Biochemist: The target is a primase-polymerase (Primpol)-like protein from Micrococcaceae.

Target sequence: MANRTCERCGAGLGFKNQHARFCSVRCRVAAHRAAKRAPRFPAAMTSRRRWVRRETNKRPVTTSGRSASSTNAATWATFDDAAASTAGVGLGFVLGDGIGCFDLDHCLTDGRLEPWAADVLAEIQQPILFAEVSQSGTGVHVFVEAPEGPGAKIRDGRNIEFYSKDRYIAVTGEPFSLPR

Starting nanobody: QVQLQESGGGLVQAGGSLRLSCAASGRTISDFLIGWFRQAPGKEREFVAAINGYVSLSKYVDSVKGRFTISRDNSKNTVYLEMNSLKPEDTAVYYCGAEDLSDMIDLDIMKPDYWGQGTQVTVSS

Co-folded model of the target and the binder:
């Protein structure tokens, strides 16, 4: 039998039941918080002061819970301050400064891309920084390097939007593996 | 302020292929939504396909899906329409149109501000 150790601190688990992964509630909570704060976002995004909190209805708020705006930089925060805040229920990222996003909605069925969405992703020419599953679990956000410019939308049975300024994305940090 | 010049039209038998080119000058195609339209004798000009010059998003009319491919080459400032499996009903004058991109461009409703002179495509049975 292999010696069992705490996944967080390495302490022995000899007193714990066979299913235990952590030596204490403290370690379990710390591991959960660390996994939640694990770098799911690229440095290109986390290094920018373009972060907001968001409410359940996706309204953007400041780290103190006041209304935020995708066009008012005074309402944005660093990643660290936004991640540490308890305002709202999650994070948002304000697009701009060379970072844009393709927002593909209703493109996942059982975690798999619809054929039309796979085609769209294959045609993206911009360098891709990060892709994530949307909050609903049925969409994908693809963050790209792009100059600030006009948005675009398609609603022809496909659900595609692109923004590179003046818009925030309610992020999840749940990575989506793009097809090659 | 932008000039569009179509080329590549001609006579082809049904089932054949042509590639149309729309060369832009004066401004870069990355500033525009670029589209192909066609007009058969006695009919109104109809939308065929469009591509966003900034972020390669494209749209097609249903009758050409799977047969036509729109693409762009920004280094040549040119948009292409590759037409395969041509049918006699594809016979028309094909026009390139350009619409200035705005804060939000809707590819579902294209209204060109600029037009080329057109190129004739004739598909014989």
């Amino acid at each position: 039998m292999a010696n069992r150790t705490c996944e967080r601190c390495g302490a022995g688990l000899g007193f714990k039941n066979q299913h235990a992964r952590f030596c204490s509630v403290r370690c379990r909570v710390a591991a959960h918080r660390a996994a939640k704060r694990a770098p799911r976002f690229p440095a290109a995004m986390t290094s920018r002061r373009r972060w907001v909190r968001r409410e359940t209805n996706k309204r953007p708020v400041t780290t103190s819970g006041r209304s935020a705006s995708s066009t008012n930089a005074a309402t944005w925060a660093t990643f660290d301050d936004a991640a540490a805040s308890t305002a709202g229920v999650g994070l948002g990222f304000v697009l701009g400064d060379g970072i844009g996003c393709f927002d593909l909605d209703h493109c996942l069925t059982d975690g798999r891309l619809e054929p039309w969405a796979a085609d769209v992703l294959a045609e993206i020419q911009q360098p891709i920084l990060f892709a994530e599953v949307s909050q609903s679990g049925t969409g994908v956000h693809v963050f790209v390097e792009a100059p600030e410019g006009p948005g675009a939308k398609i609603r022809d049975g496909r659900n595609i939007e692109f923004y590179s300024k003046d818009r925030y994305i309610a992020v999840t940090g749940e990575p989506f593996s793009l097809p090659r | 302020q932008v000039q569009l010049q179509e080329s590549g039209g001609g006579l082809v038998q049904a089932g054949g292929s042509l590639r149309l080119s729309c060369a832009a000058s004066g401004r870069t195609i990355s500033d525009f939504l670029i589209g192909w339209f066609r007009q058969a004798p006695g009919k109104e000009r109809e939308f065929v396909a469009a591509i966003n010059g900034y972020v390669s998003l494209s749209k097609y009319v249903d009758s050409v899906k799977g047969r036509f491919t729109i693409s762009r080459d920004n280094s040549k400032n040119t948009v292409y329409l590759e037409m395969n499996s041509l049918k006699p009903e594809d016979t028309a004058v094909y026009y390139c149109g350009a619409e200035d991109l705005s804060d939000m461009i809707d590819l579902d409703i294209m209204k060109p501000d600029y037009w080329g002179q057109g190129t004739q495509v004739t598909v014989s049975s």

Structural biologist: Nothing here is measured; all structures and effects on binding come from computational prediction.

Biochemist: Numbering sequentially along each chain, is the nanobody predicted to bind better with Ile105 to Leu, in CDR3?

Structural biologist: No, worse. Ile105 makes backbone hydrogen bonds with the target's Gly151 and Lys153 and rests against its Ala152. With leucine, no reliable binding pose emerges. Isoleucine branches at the beta carbon, which favors an extended backbone, so it may suit this strand pairing better.

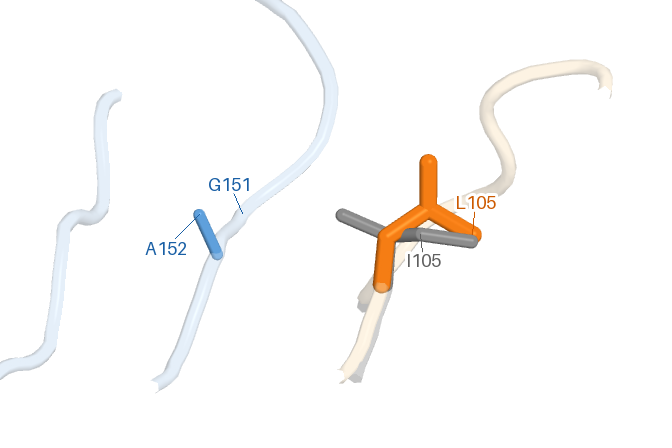
Ile105 to Leu near Gly151 and Ala152, with the old side chain gray, the new one orange and target residues blue. In every panel, a dashed line is a polar contact in that particular model; the text follows the consensus of the predictions, so the two can differ.

Biochemist: Assume Tyr54 to Phe is introduced in CDR2. Is binding predicted to drop?

Structural biologist: No, it's predicted to rise sharply. Tyrosine hydrogen-bonds to the backbone of the target's Pro147 and lies against Gly149 and Phe162. Phenylalanine gives up that bond but packs against Pro147 and Pro150 as well. This largely nonpolar patch seems to prefer a ring without a hydroxyl. This candidate becomes the parent.

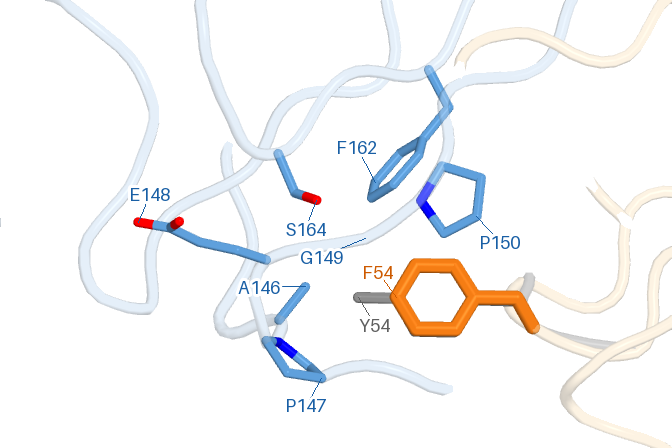
Tyr54 to Phe beside the target's Pro147, Gly149, Pro150 and Phe162.

Biochemist: Would you keep or drop Met104 to Ile, in CDR3?

Structural biologist: Either way; predicted binding hardly shifts. Methionine touches the target's Gly151, Ala152, Lys153 and Tyr163, while the shorter isoleucine reaches only the last two. Those may be the contacts that matter more. The parent retains methionine.

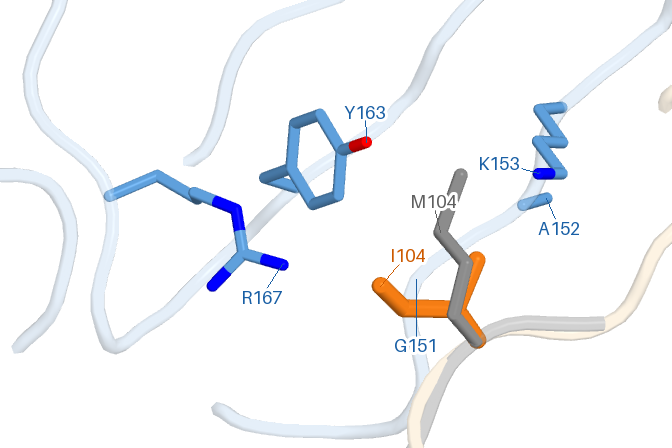
Met104 to Ile with the target's Gly151, Ala152, Lys153 and Tyr163.

Biochemist: Does predicted binding improve with Phe54 to Leu plus Ser56 to Asn, both in CDR2?

Structural biologist: No, it's far worse. In the parent, Phe54 covers the target's proline-rich loop and Phe162, while Ser56 only grazes its Glu123 and Gln125. The candidate has no dependable pose. Losing the ring is a plausible cause, but this pair alone can't separate the replacements.

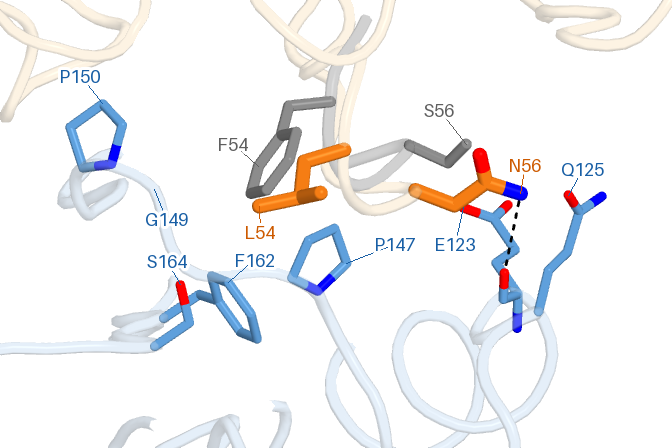
Phe54 to Leu and Ser56 to Asn near the target's Glu123, Gln125, Pro150 and Phe162.

Biochemist: Suppose CDR3 takes Asp103 to Leu. Is binding expected to fall?

Structural biologist: Yes, it's expected to fall. The backbone hydrogen bond to the target's Gly151 survives, but the binder's Asp108 loses contact with the target's Ile154. Aspartate may also suit the nearby target Lys165, though their salt bridge in the starting design doesn't persist in the parent.

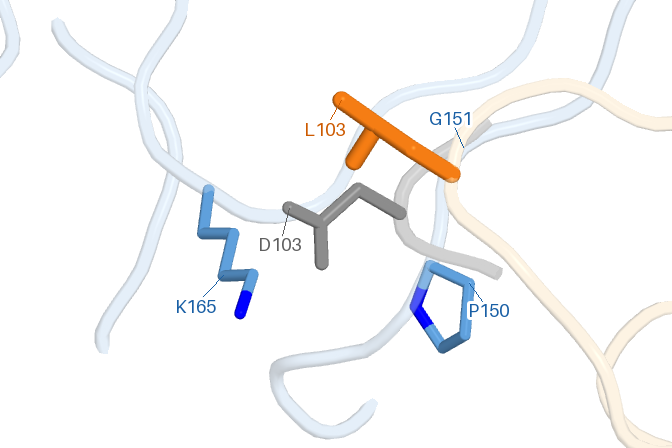
Asp103 to Leu near the target's Pro150, Gly151 and Lys165.

Biochemist: Keep or drop Leu57 to Tyr in CDR2 with Leu107 to Val in CDR3?

Structural biologist: Drop it; predicted binding suffers badly. Leu57 nestles against the target's Phe102 and Ile160, and Leu107 pairs backbones with its Lys153 and touches Ile154. The candidate docks differently, with Tyr57 against the target's Arg59 and Val107 finding no stable partner. A bulkier, more polar 57 or a shorter 107 could each disturb the hydrophobic fit.

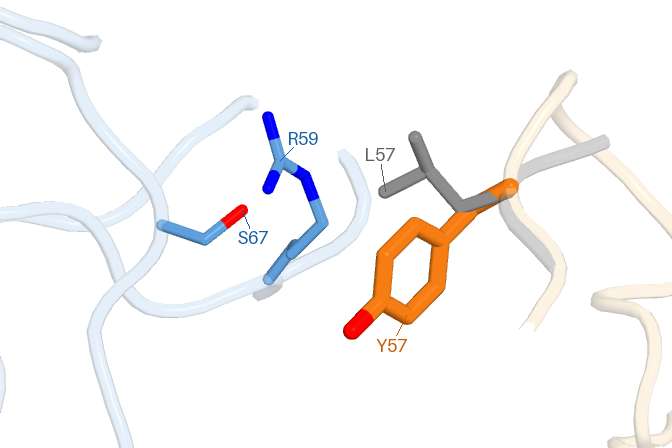
Leu57 to Tyr near the target's Arg59 and Ser67, with the old binder overlaid on the new pose.

Biochemist: Is the modelled binding better with Ser58 to Gly, in CDR2?

Structural biologist: No, much worse. Serine hydrogen-bonds to the target's Glu123 and, through its backbone, to Arg158. Glycine makes neither bond and merely brushes Ile154 and Arg158, while the binder's Ile105 slips off the target's Ala152. Removing the hydroxyl and adding flexibility probably loosens the loop.

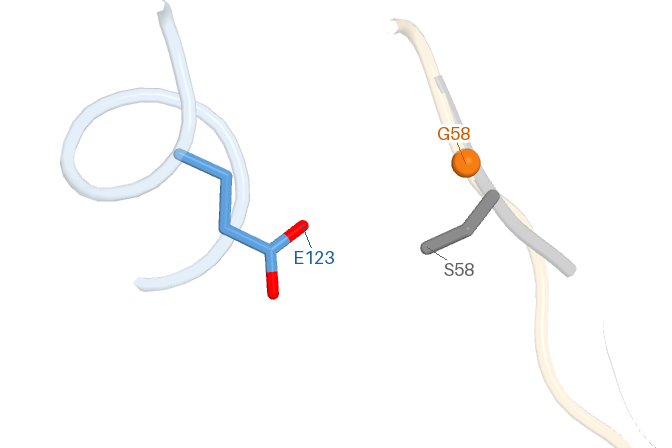
Ser58 to Gly beside the target's Glu123.

Biochemist: Assume Leu101 to Tyr in CDR3. Is binding predicted to weaken?

Structural biologist: Yes, predicted to weaken greatly. Both side chains touch the target's Pro150, but with tyrosine the binder's Phe54 loses that same proline, and its Ile105 loses the target's Ala152. The larger ring may crowd a spot that both loops share.

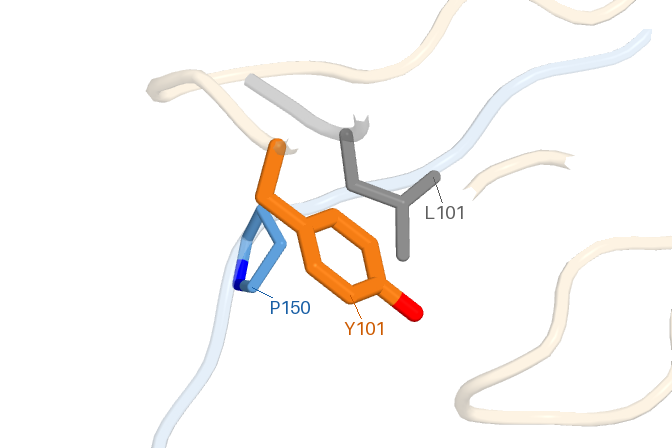
Leu101 to Tyr beside the target's Pro150.

Biochemist: Would you keep Lys59 to Tyr in CDR2 together with Leu107 to Ile?

Structural biologist: Drop it; predicted binding suffers. Lysine's salt bridge with the target's Asp156 becomes a simple packing contact. Ile107 loses the backbone bond to the target's Lys153 and the contact with Ile154. Nearby, the binder's Ile105 lets go of the target's Gly151 and Ala152, and Asp108 of its Ile154. Either the lost charge pair or the frayed strand pairing could be responsible.

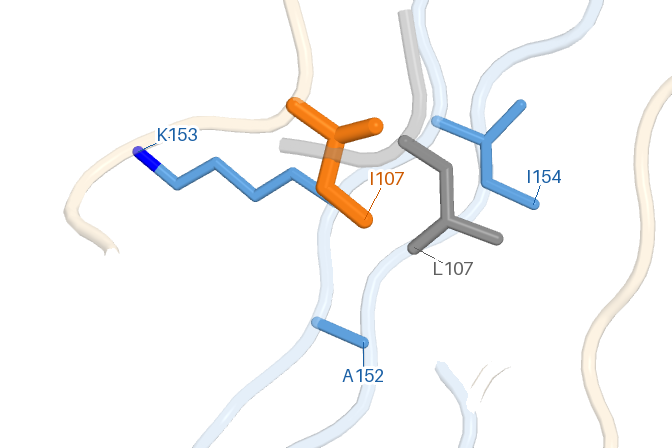
Leu107 to Ile along the target's Ala152, Lys153 and Ile154.

Biochemist: Is binding predicted to improve with Asp106 to Glu and Leu107 to Phe, in CDR3?

Structural biologist: No, it's about the same. Glutamate stays against the target's Lys153, and phenylalanine preserves the backbone bond to Lys153 and the packing with Ile154. The binder's Ile105 and Asp108 do lose packing with the target's Ala152 and Ile154, respectively. Retaining the acid and the backbone pairing may be enough. The parent stands.

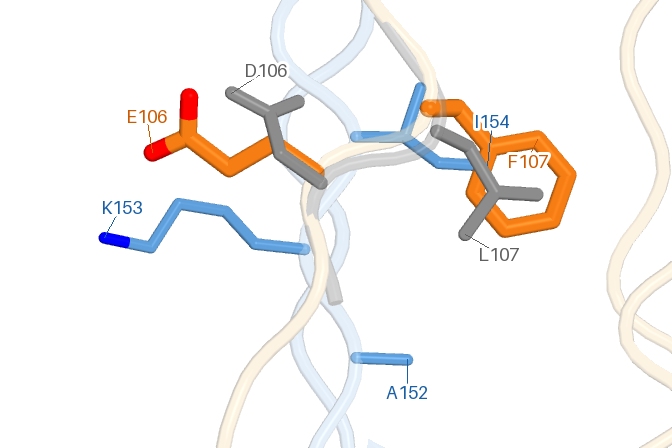
Asp106 to Glu and Leu107 to Phe along the target's Ala152, Lys153 and Ile154.

Biochemist: Take Phe54 to Leu on its own. Does predicted binding drop?

Structural biologist: Yes, steeply. Leucine holds on to the target's Gly149 but loses Pro147, Pro150 and Phe162, and the binder's Ile105 comes off the target's Ala152. Hydrophobicity alone seems insufficient; a broad, flat ring fits prolines and another aromatic better. This replacement could account for the earlier loss alongside Asn56.

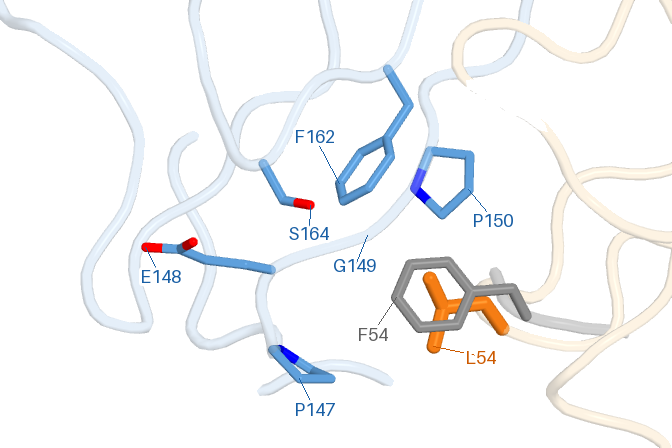
Phe54 to Leu among the target's Pro147, Gly149, Pro150 and Phe162.

Biochemist: Keep or drop Met104 to Phe with Ile105 to Val?

Structural biologist: Keep it; predicted binding improves. Phe104 retains methionine's contacts with the target's Gly151, Ala152, Lys153 and Tyr163. Val105 preserves the backbone bonds and the packing with Ala152, and the binder's Asp106 gains a salt bridge with the target's Lys153. A rigid ring and a compact beta-branched neighbor may steady the strand, though neither can be credited separately. This is the new parent.

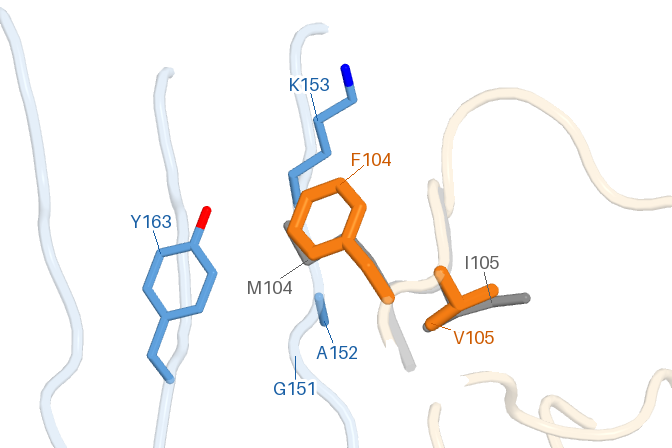
Met104 to Phe and Ile105 to Val against the target's Gly151, Ala152, Lys153 and Tyr163.

Biochemist: Is the nanobody expected to bind better with Asp108 to Tyr, in CDR3?

Structural biologist: No, worse. Despite sitting near the like charge of the target's Asp156, aspartate packs against Ile154 and Arg155 and hydrogen-bonds to the Arg155 backbone. Tyrosine makes no lasting contact. The binder's Leu57 picks up the target's Ile154, but Asp103 loses its bond to the target's Gly151, and Phe104 leaves Gly151 and Ala152. Aspartate seems to anchor this end of the pairing.

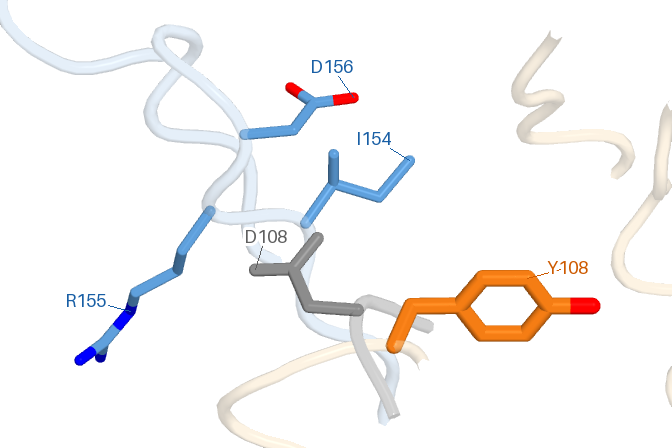
Asp108 to Tyr near the target's Ile154, Arg155 and Asp156.

Biochemist: Assume Phe54 to Gln and Leu101 to Phe. Is binding predicted to drop?

Structural biologist: Yes, by a lot. Phe101 still touches the target's Pro150, as leucine does. Gln54 only skims the loop from Pro147 to Pro150 and loses Phe162. A flexible polar side chain probably substitutes poorly for the ring, though extra bulk at 101 may contribute.

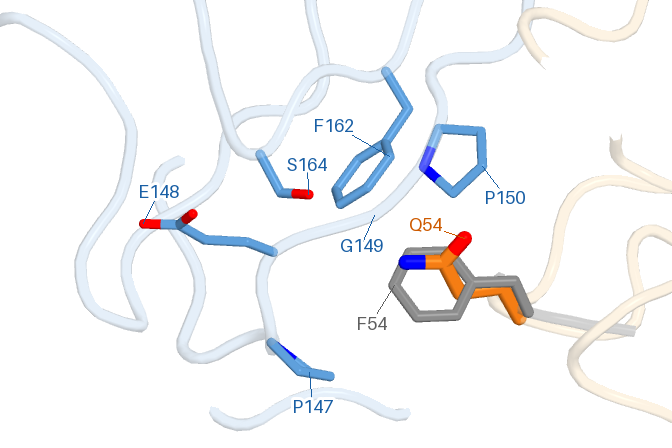
Phe54 to Gln near the target's Pro147 to Pro150, Phe162 and Ser164.

Biochemist: Would you keep or drop Phe54 to Tyr with Leu57 to Met?

Structural biologist: Drop it; predicted binding suffers heavily. Tyr54 hydrogen-bonds to the target's Ser164 and its backbone from Pro147 to Gly149, but leaves Phe162. Met57 keeps the target's Ile160 and trades Phe102 for Ala152, Lys153 and Ile154. The binder's Ser56 gains contacts with the target's Ile124 to Gln126, while Leu101 loses its Pro150. The added hydrogen bonds apparently don't compensate for the lost nonpolar packing, which fits the earlier preference for Phe54, although methionine may share the blame.

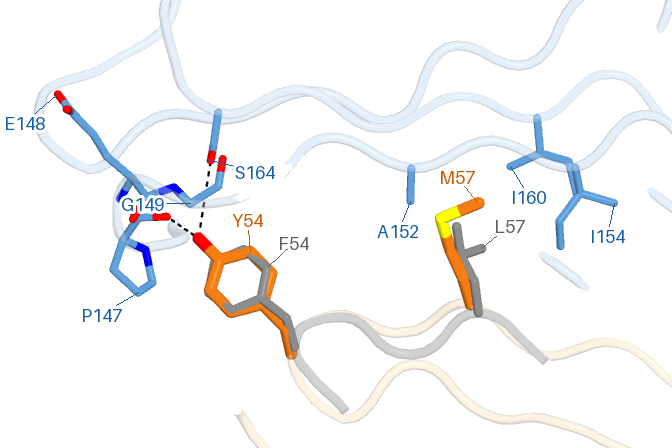
Phe54 to Tyr and Leu57 to Met near the target's Pro147, Gly149, Ile154, Ile160 and Ser164.

Biochemist: Which design comes out best overall?

Structural biologist: The one carrying Tyr54 to Phe, Met104 to Phe and Ile105 to Val. It's predicted to bind far better than the start, with moderate confidence in the modelled interface.

Final nanobody: QVQLQESGGGLVQAGGSLRLSCAASGRTISDFLIGWFRQAPGKEREFVAAINGFVSLSKYVDSVKGRFTISRDNSKNTVYLEMNSLKPEDTAVYYCGAEDLSDFVDLDIMKPDYWGQGTQVTVSS

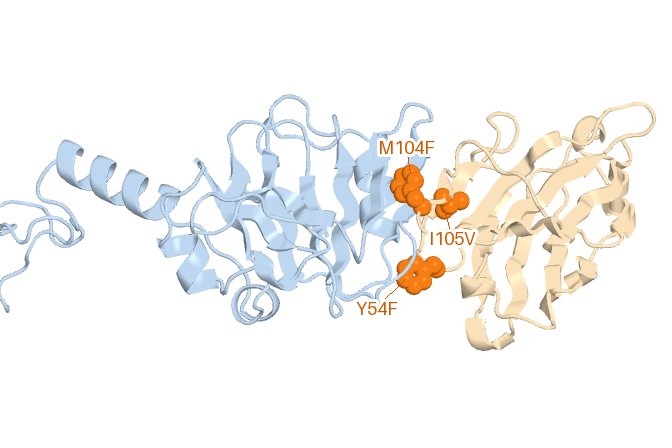
The final complex, with the target pale blue, the binder pale orange and side chains that differ from the start as orange spheres.

Biochemist: So what does this target want from a binder?

Structural biologist: In CDR2, the predictions favor Phe54 against the target's Pro147, Gly149, Pro150 and Phe162, with nonpolar Val55 and Leu57 on its Phe102. They favor Ser58 for hydrogen bonding, and the best design keeps Lys59 opposite the target's Asp156.

In CDR3, they favor backbone pairing with the target's Gly151 and Lys153, supported by a hydrophobic side chain at 104 and a beta-branched one at 105, best as Phe and Val together. Around these go Leu101, aspartates at 103 and 108, an acid at 106, and leucine or possibly phenylalanine at 107.

They disfavor leucine or a polar group at 54, glycine at 58, leucine at 103 or 105, and tyrosine at 101 or 108. Beta-branched residues at 107 are also suspect, though they appear only alongside other replacements.